# Substitutions in a nanobody against a Clostridiaceae transcriptional repressor

The starting design is a 126-residue nanobody that sits with all three CDR loops against its target, a transcriptional repressor from Clostridiaceae. Every structure and effect on binding described here is computed rather than measured.

Target sequence: MNTLEGLSIKQKIVYDIFKKNPLSIFNIQGIVKKIDEKNEKISKRTVYRALEKLIAIKKIYCNDFYKGMRYFQLVENNYCFIVCKKCKQKKSIPLNEEKIKYDREKFEILGTGIVYYGICTNCKNKSS

Starting nanobody: QVQLVESGGGLVQAGGSLRLSCAASGRTSDIAAIGWFRQAQGKEREFVATIDLRFPGTYYTNSVKGRFTISRDDATNTVYLQMNSLKPEDTAIYYCAAADIGSLYTTDDEKEYDYWGQGTQVTVSS

This is the structural model for those sequences.
Amino acid sequence: MNTLEGLSIKQKIVYDIFKKNPLSIFNIQGIVKKIDEKNEKISKRTVYRALEKLIAIKKIYCNDFYKGMRYFQLVENNYCFIVCKKCKQKKSIPLNEEKIKYDREKFEILGTGIVYYGICTNCKNKSS
Amino acid sequence: QVQLVESGGGLVQAGGSLRLSCAASGRTSDIAAIGWFRQAQGKEREFVATIDLRFPGTYYTNSVKGRFTISRDDATNTVYLQMNSLKPEDTAIYYCAAADIGSLYTTDDEKEYDYWGQGTQVTVSS
Repeated sequence: MNTLEGLSIKQKIVYDIFKKNPLSIFNIQGIVKKIDEKNEKISKRTVYRALEKLIAIKKIYCNDFYKGMRYFQLVENNYCFIVCKKCKQKKSIPLNEEKIKYDREKFEILGTGIVYYGICTNCKNKSS
Repeated sequence: QVQLVESGGGLVQAGGSLRLSCAASGRTSDIAAIGWFRQAQGKEREFVATIDLRFPGTYYTNSVKGRFTISRDDATNTVYLQMNSLKPEDTAIYYCAAADIGSLYTTDDEKEYDYWGQGTQVTVSS
């Protein structure tokens, strides 16, 4: 069953923002900014309706309030990123699931999240 | 195009409770959130609480967390603010406000609310 059949062209553009940024968490202003960067003309009202549809078909979900705003992210079962402990730079990297073969025979694994912590080259090369 | 009518205000002793009601009518299908703001005499209007009608959730200013609860009755299109453990500093005119999905980024910013009720006075005596 294809749960994406009912999306308009504009709603698919909104969904693509999440798919191209699977670890990102967006408020509505952030989504509008990404749309503007793509030179698309999609109203805030249309963004709202796209988000409603994407939640209804379980492609994204809405987080709790943070500082008066709602945040949205892809329903993502898998992610991997690396964080610099000094500058706090965060980068998404490919998840290699072959290294994580835990409980596949006893559990249905719904998702895998890995975070590496380190010091990026820029921070490592600074004097200290 | 959207009308909001508050009710339930009045005089109450410190430590007491009140429940405010906000009845919404008109073209309500595109309302993203309904919130409560209050204005004490001589002060600027401040955010109290909001309920998100599109992506269910509630948000409160810190001074009312744990004492106030915002809720919705879908059958009557009415939003409530239950105010418990009331303090004299809660004395204010309380306004119900509604924001259209075209206007709302931040639910505690009164400039983004398009429709306002007339206000209802809450007075908390010691």

Numbering is sequential along each chain, not by an antibody scheme. On one target helix, R45 and R49 form salt bridges with the binder's D30, and R45 also pairs with the binder's D100. The binder's I101 lies against both arginines and the target's Y48. In CDR2, D52 pairs with the target's R70 and R54 with its E52, while F55 nestles among target residues Y48, L51, E52, I55, C62 and F72. The binder's Y59, T106 and T107 meet the target loop running from F65 to R70.

1. What does D30M+Y59I+L104T, with a substitution in each CDR, do? It is predicted to be strongly deleterious. In the baseline, D30 pairs with the target's R45 and R49, Y59 hydrogen-bonds to its G68 backbone, and L104 only grazes the surface. Methionine and isoleucine cannot supply those polar interactions, but the candidate has no reliable modelled placement, and no single substitution can be blamed.

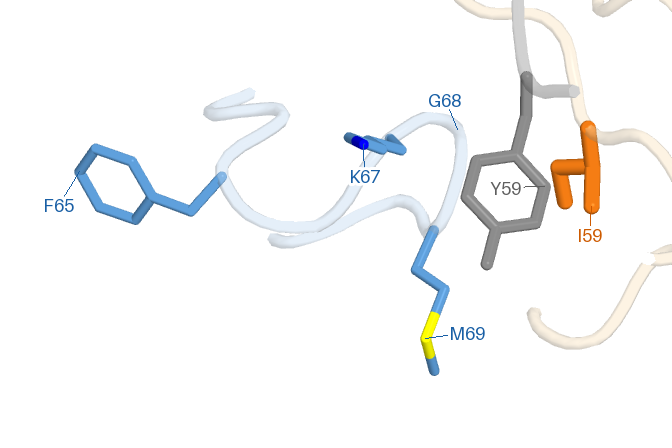
Y59I is shown with the old side chain in gray, the new one in orange, and target residues F65, K67, G68 and M69 in blue. In every panel, a dashed line is a polar contact in that particular model; only those that persist from model to model count as bonds in the text.

2. How does L104Y, in CDR3, fare? It is predicted to be neutral, so the starting design remains the baseline. Leucine brushes the target's K44 and Y48. Tyrosine also reaches toward its I28 and F65, but settles firmly against none of them.

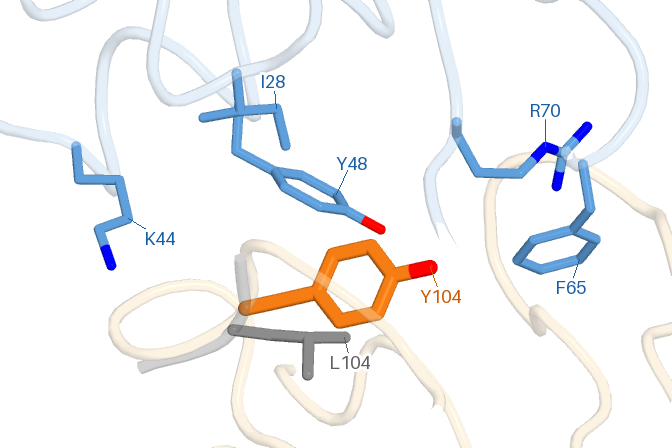
L104Y is shown with target residues I28, K44, Y48, F65 and R70.

3. What follows from adding a hydroxyl in CDR2 with F55Y? Predicted affinity is far lower. Phenylalanine occupies a largely hydrophobic target pocket that includes L51, I55 and F72. The hydroxyl may be too polar or bulky there, though the model cannot place this candidate with confidence.

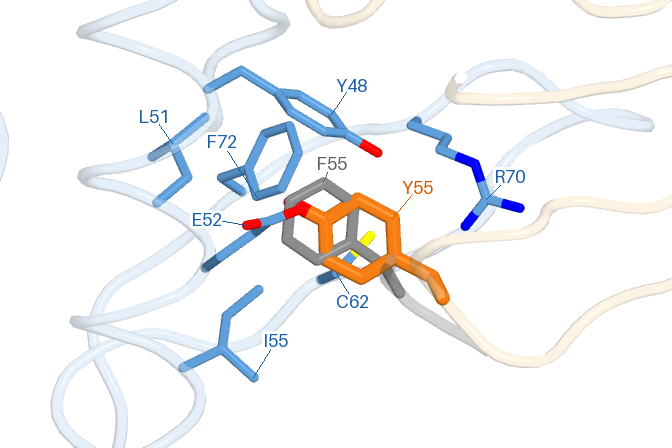
F55Y appears among target residues Y48, L51, I55 and F72.

4. What about Y59H+T106K+T107V, spanning CDR2 and CDR3? The combination is predicted to be beneficial and becomes the baseline. H59 keeps the hydrogen bond to the target's G68 backbone but no longer rests on K67, and K106 lies against the target's G68 and M69 as threonine does. V107 trades a side-chain hydrogen bond to G68 for packing, while preserving the bond between their backbones. Nearby, the binder's Y105 gains hydrogen bonds to the target's N27 and Q29, and the binder's L104 backbone bonds to K44. The credit cannot be assigned to any one substitution from this candidate.

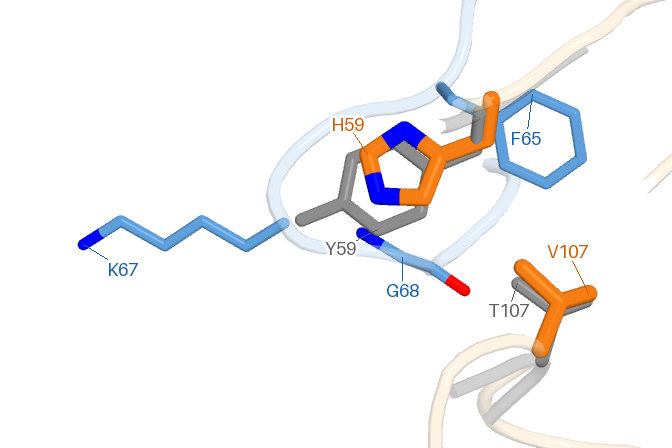
Y59H and T107V are shown beside target residues F65, K67 and G68.

5. Does K106S, in CDR3, change anything? By the model, this candidate is less likely to bind, so lysine stays. Lysine lies along the target's G68 and M69, which the short serine scarcely reaches, and the binder's Y105 loses its hydrogen bond to N27. Side-chain reach may help seat this stretch of CDR3.

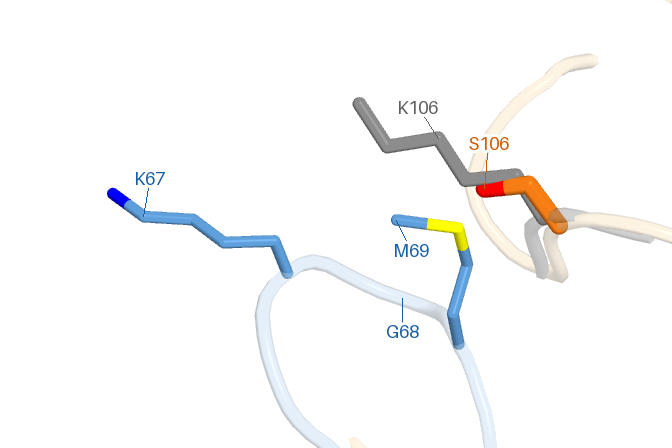
K106S is shown with target residues K67, G68 and M69.

6. What happens with G57Y in CDR2? Predicted affinity is much lower. Glycine makes only glancing contact with the target's F65 and R70, and the tyrosine version yields no trustworthy arrangement. Possibly the ring lacks room, or the binder loop needs glycine's backbone freedom.

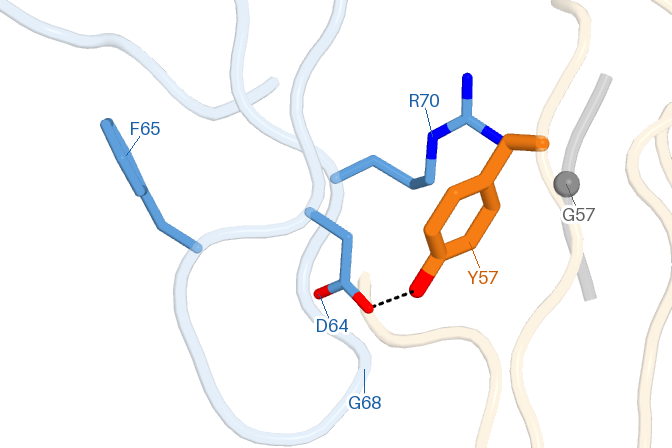
G57Y appears near target residues D64, F65, G68 and R70.

7. How does the model respond to F55A? It finds the candidate far less likely to bind, and its position on the target is uncertain. A methyl group presumably leaves empty most of the pocket that phenylalanine fills.

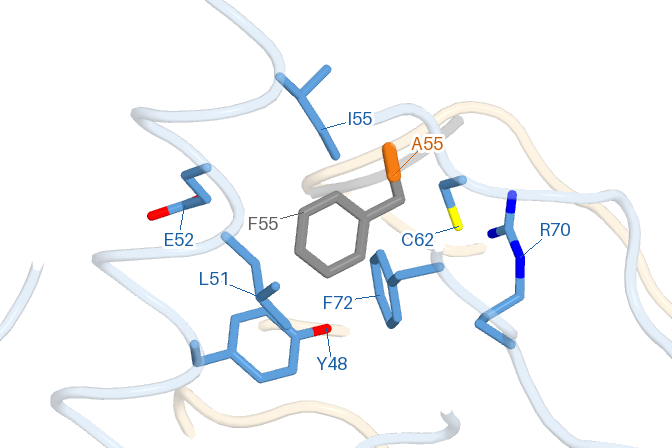
F55A, laid onto the earlier design's pose, is shown with target residues Y48, L51, I55 and F72.

8. What does L104Y do on the present baseline? It is predicted to be beneficial and is carried forward. Y104 retains the backbone hydrogen bond to the target's K44 and adds packing against its Y48, while the binder's Y105 regains contact with I28 but loses its bond to Q29. Since the same substitution is neutral in candidate 2, the substitutions of candidate 4 probably position CDR3 so that the ring becomes useful.

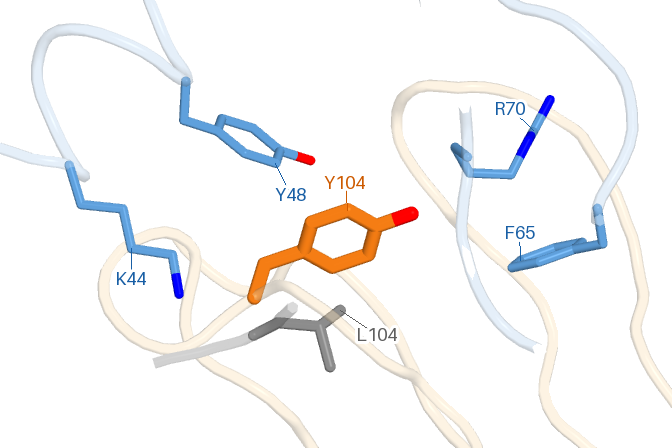
L104Y is shown with target residues K44, Y48, F65 and R70.

9. What is the effect of F55I+G102Q+K106Y, across CDR2 and CDR3? It is predicted to be strongly deleterious. I55 stays in the pocket but loses the target's L51 and E52. Y106 keeps the target's M69 while giving up G68 and the hydrogen bond that lysine now makes to the K67 backbone. Q102 adds hydrogen bonds to the target's K44 and R45, so new bonds alone do not guarantee a better prediction.

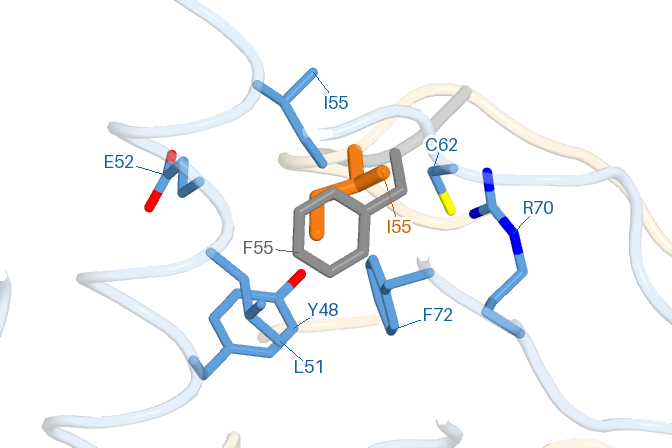
F55I appears among target residues Y48, L51, E52, I55 and F72.

10. Where does P56I+G57D+V107R, in the same loops, lead? To much lower predicted affinity, with no dependable pose. In the baseline, the P56 backbone bonds to the target's R70, and V107 fits against its F65 and G68. Replacing proline and glycine could reshape CDR2, and arginine could crowd the target loop, but these effects cannot be separated.

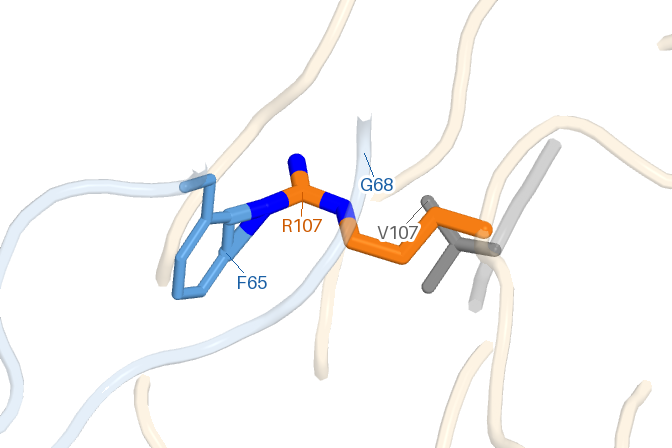
V107R is shown beside target residues F65 and G68.

11. What if position 55 carries a charge, as in F55R? The candidate is far less likely to bind, by the model, which settles on no convincing complex. Burying arginine among the hydrophobic side chains that surround phenylalanine is probably costly.

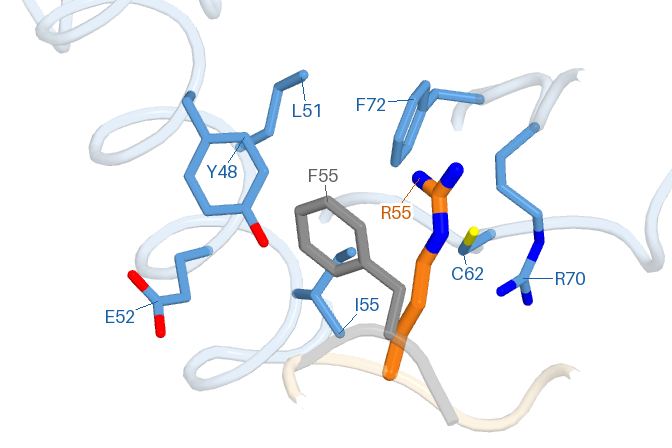
F55R, laid onto the earlier design's pose, is shown with target residues L51, E52, I55 and F72.

12. How does F55Y fare on this baseline? Again, predicted affinity is far lower. This time the tyrosine is placed in the pocket, keeping the backbone hydrogen bond to the target's R70 but losing its L51 and F72. The repeated result suggests that the pocket accommodates the hydroxyl poorly.

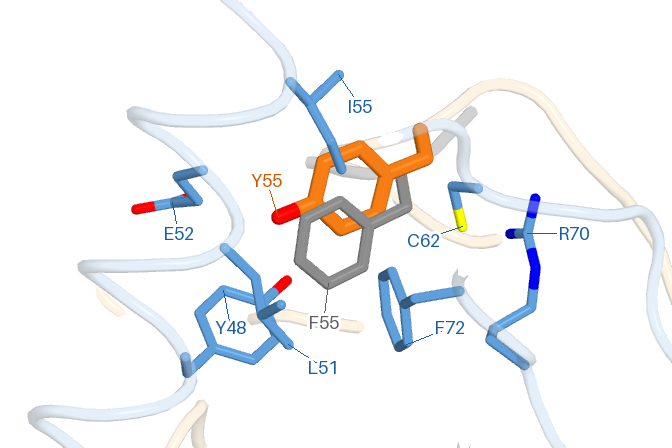
F55Y is shown with target residues Y48, L51, I55, R70 and F72.

13. What comes of D52R+F55L+D100S, in CDR2 and CDR3? The set is predicted to be highly deleterious, and its placement is unreliable. It removes the acids that pair with the target's R70 and R45, and puts a positive charge where R70 would likely repel it. This candidate alone cannot distinguish those effects from leucine's.

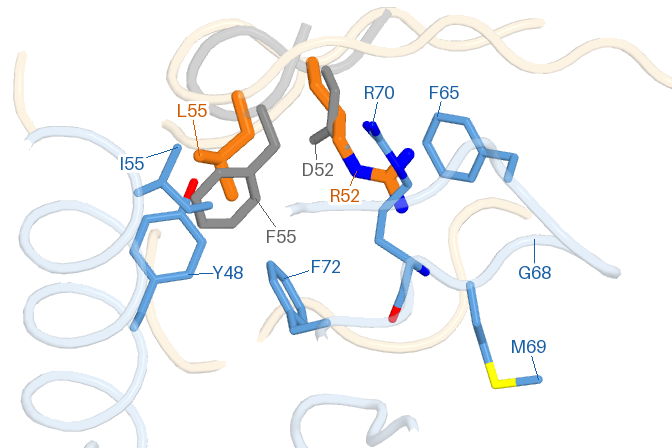
F55L and D52R, laid onto the earlier design's pose, are shown with target residues Y48, F65, R70 and F72.

14. And F55L by itself? It is predicted to be neutral, and the baseline keeps phenylalanine. Leucine rests against only the target's Y48 and F72 and lacks the backbone bond to R70, while the binder's Y104 picks up I28 and R70. The contacts do not readily explain this tolerance, though a sizeable nonpolar side chain may suffice. The result points toward D52R, D100S or both as the trouble in candidate 13.

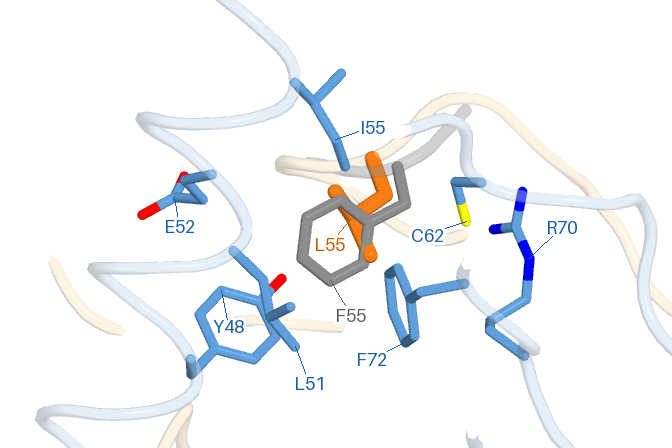
F55L appears among target residues Y48, L51, I55 and F72.

15. What does G102W do in CDR3? The model makes binding much less likely. Glycine only skims the target's K44 and R45. Tryptophan leans on R45, but the binder's D100 loses its salt bridge to that arginine, and Y104 loses its backbone bond to K44. The bulky ring seems to displace more useful interactions than it adds.

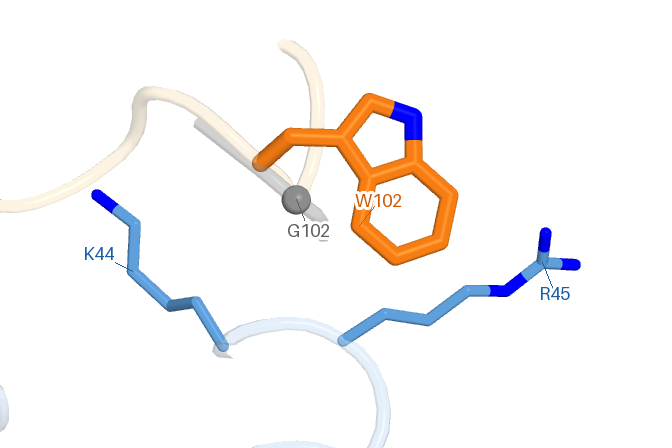
G102W is shown beside target residues K44 and R45.

16. How does D52W+F55I+G102Y, in CDR2 and CDR3, compare? Its predicted affinity is far lower, and no credible pose emerges. Tryptophan cannot replace the salt bridge to the target's R70, isoleucine alters the fit in the pocket, and tyrosine adds bulk near the target's R45. Any of these could contribute.

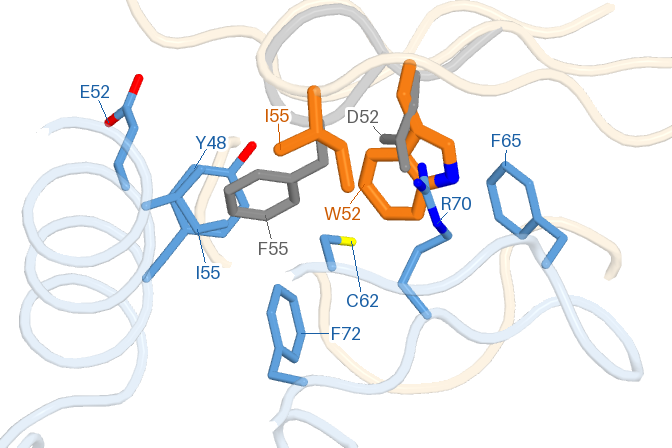
F55I and D52W, laid onto the earlier design's pose, are shown with target residues Y48, F65, R70 and F72.

The best design overall is candidate 8, which carries Y59H+L104Y+T106K+T107V. Its interface is modelled with confidence, and its predicted affinity is far higher than the starting design's.

Final nanobody: QVQLVESGGGLVQAGGSLRLSCAASGRTSDIAAIGWFRQAQGKEREFVATIDLRFPGTHYTNSVKGRFTISRDDATNTVYLQMNSLKPEDTAIYYCAAADIGSYYKVDDEKEYDYWGQGTQVTVSS

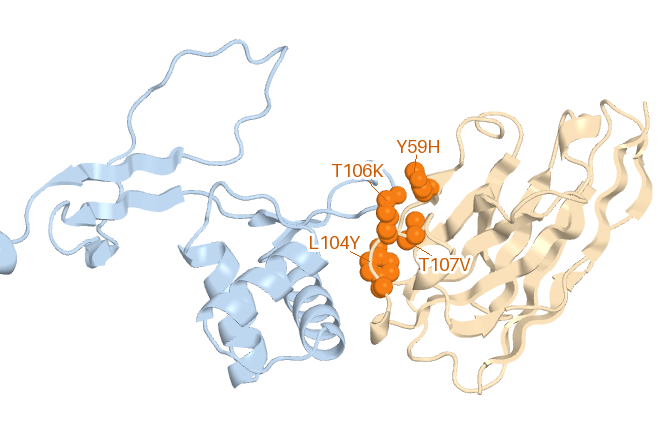
The final complex is shown with the target in pale blue, the binder in pale orange, and the side chains of Y59H+L104Y+T106K+T107V as orange spheres.

Against this target, the predictions favor a sizeable nonpolar side chain at binder position 55, either phenylalanine or leucine. They favor designs that keep acids at 30, 52 and 100 opposite the target's arginines, although these positions are changed only in combinations. Along the target loop from F65 to R70, they favor H59, K106 and V107 together, with lysine preferred over serine at 106. With that set in place, they also favor tyrosine at 104 against the target's Y48.

The predictions disfavor tyrosine, alanine or arginine at 55, and large aromatic rings in place of the binder's G57 or G102. Those glycines hardly touch the target, yet both appear best left small.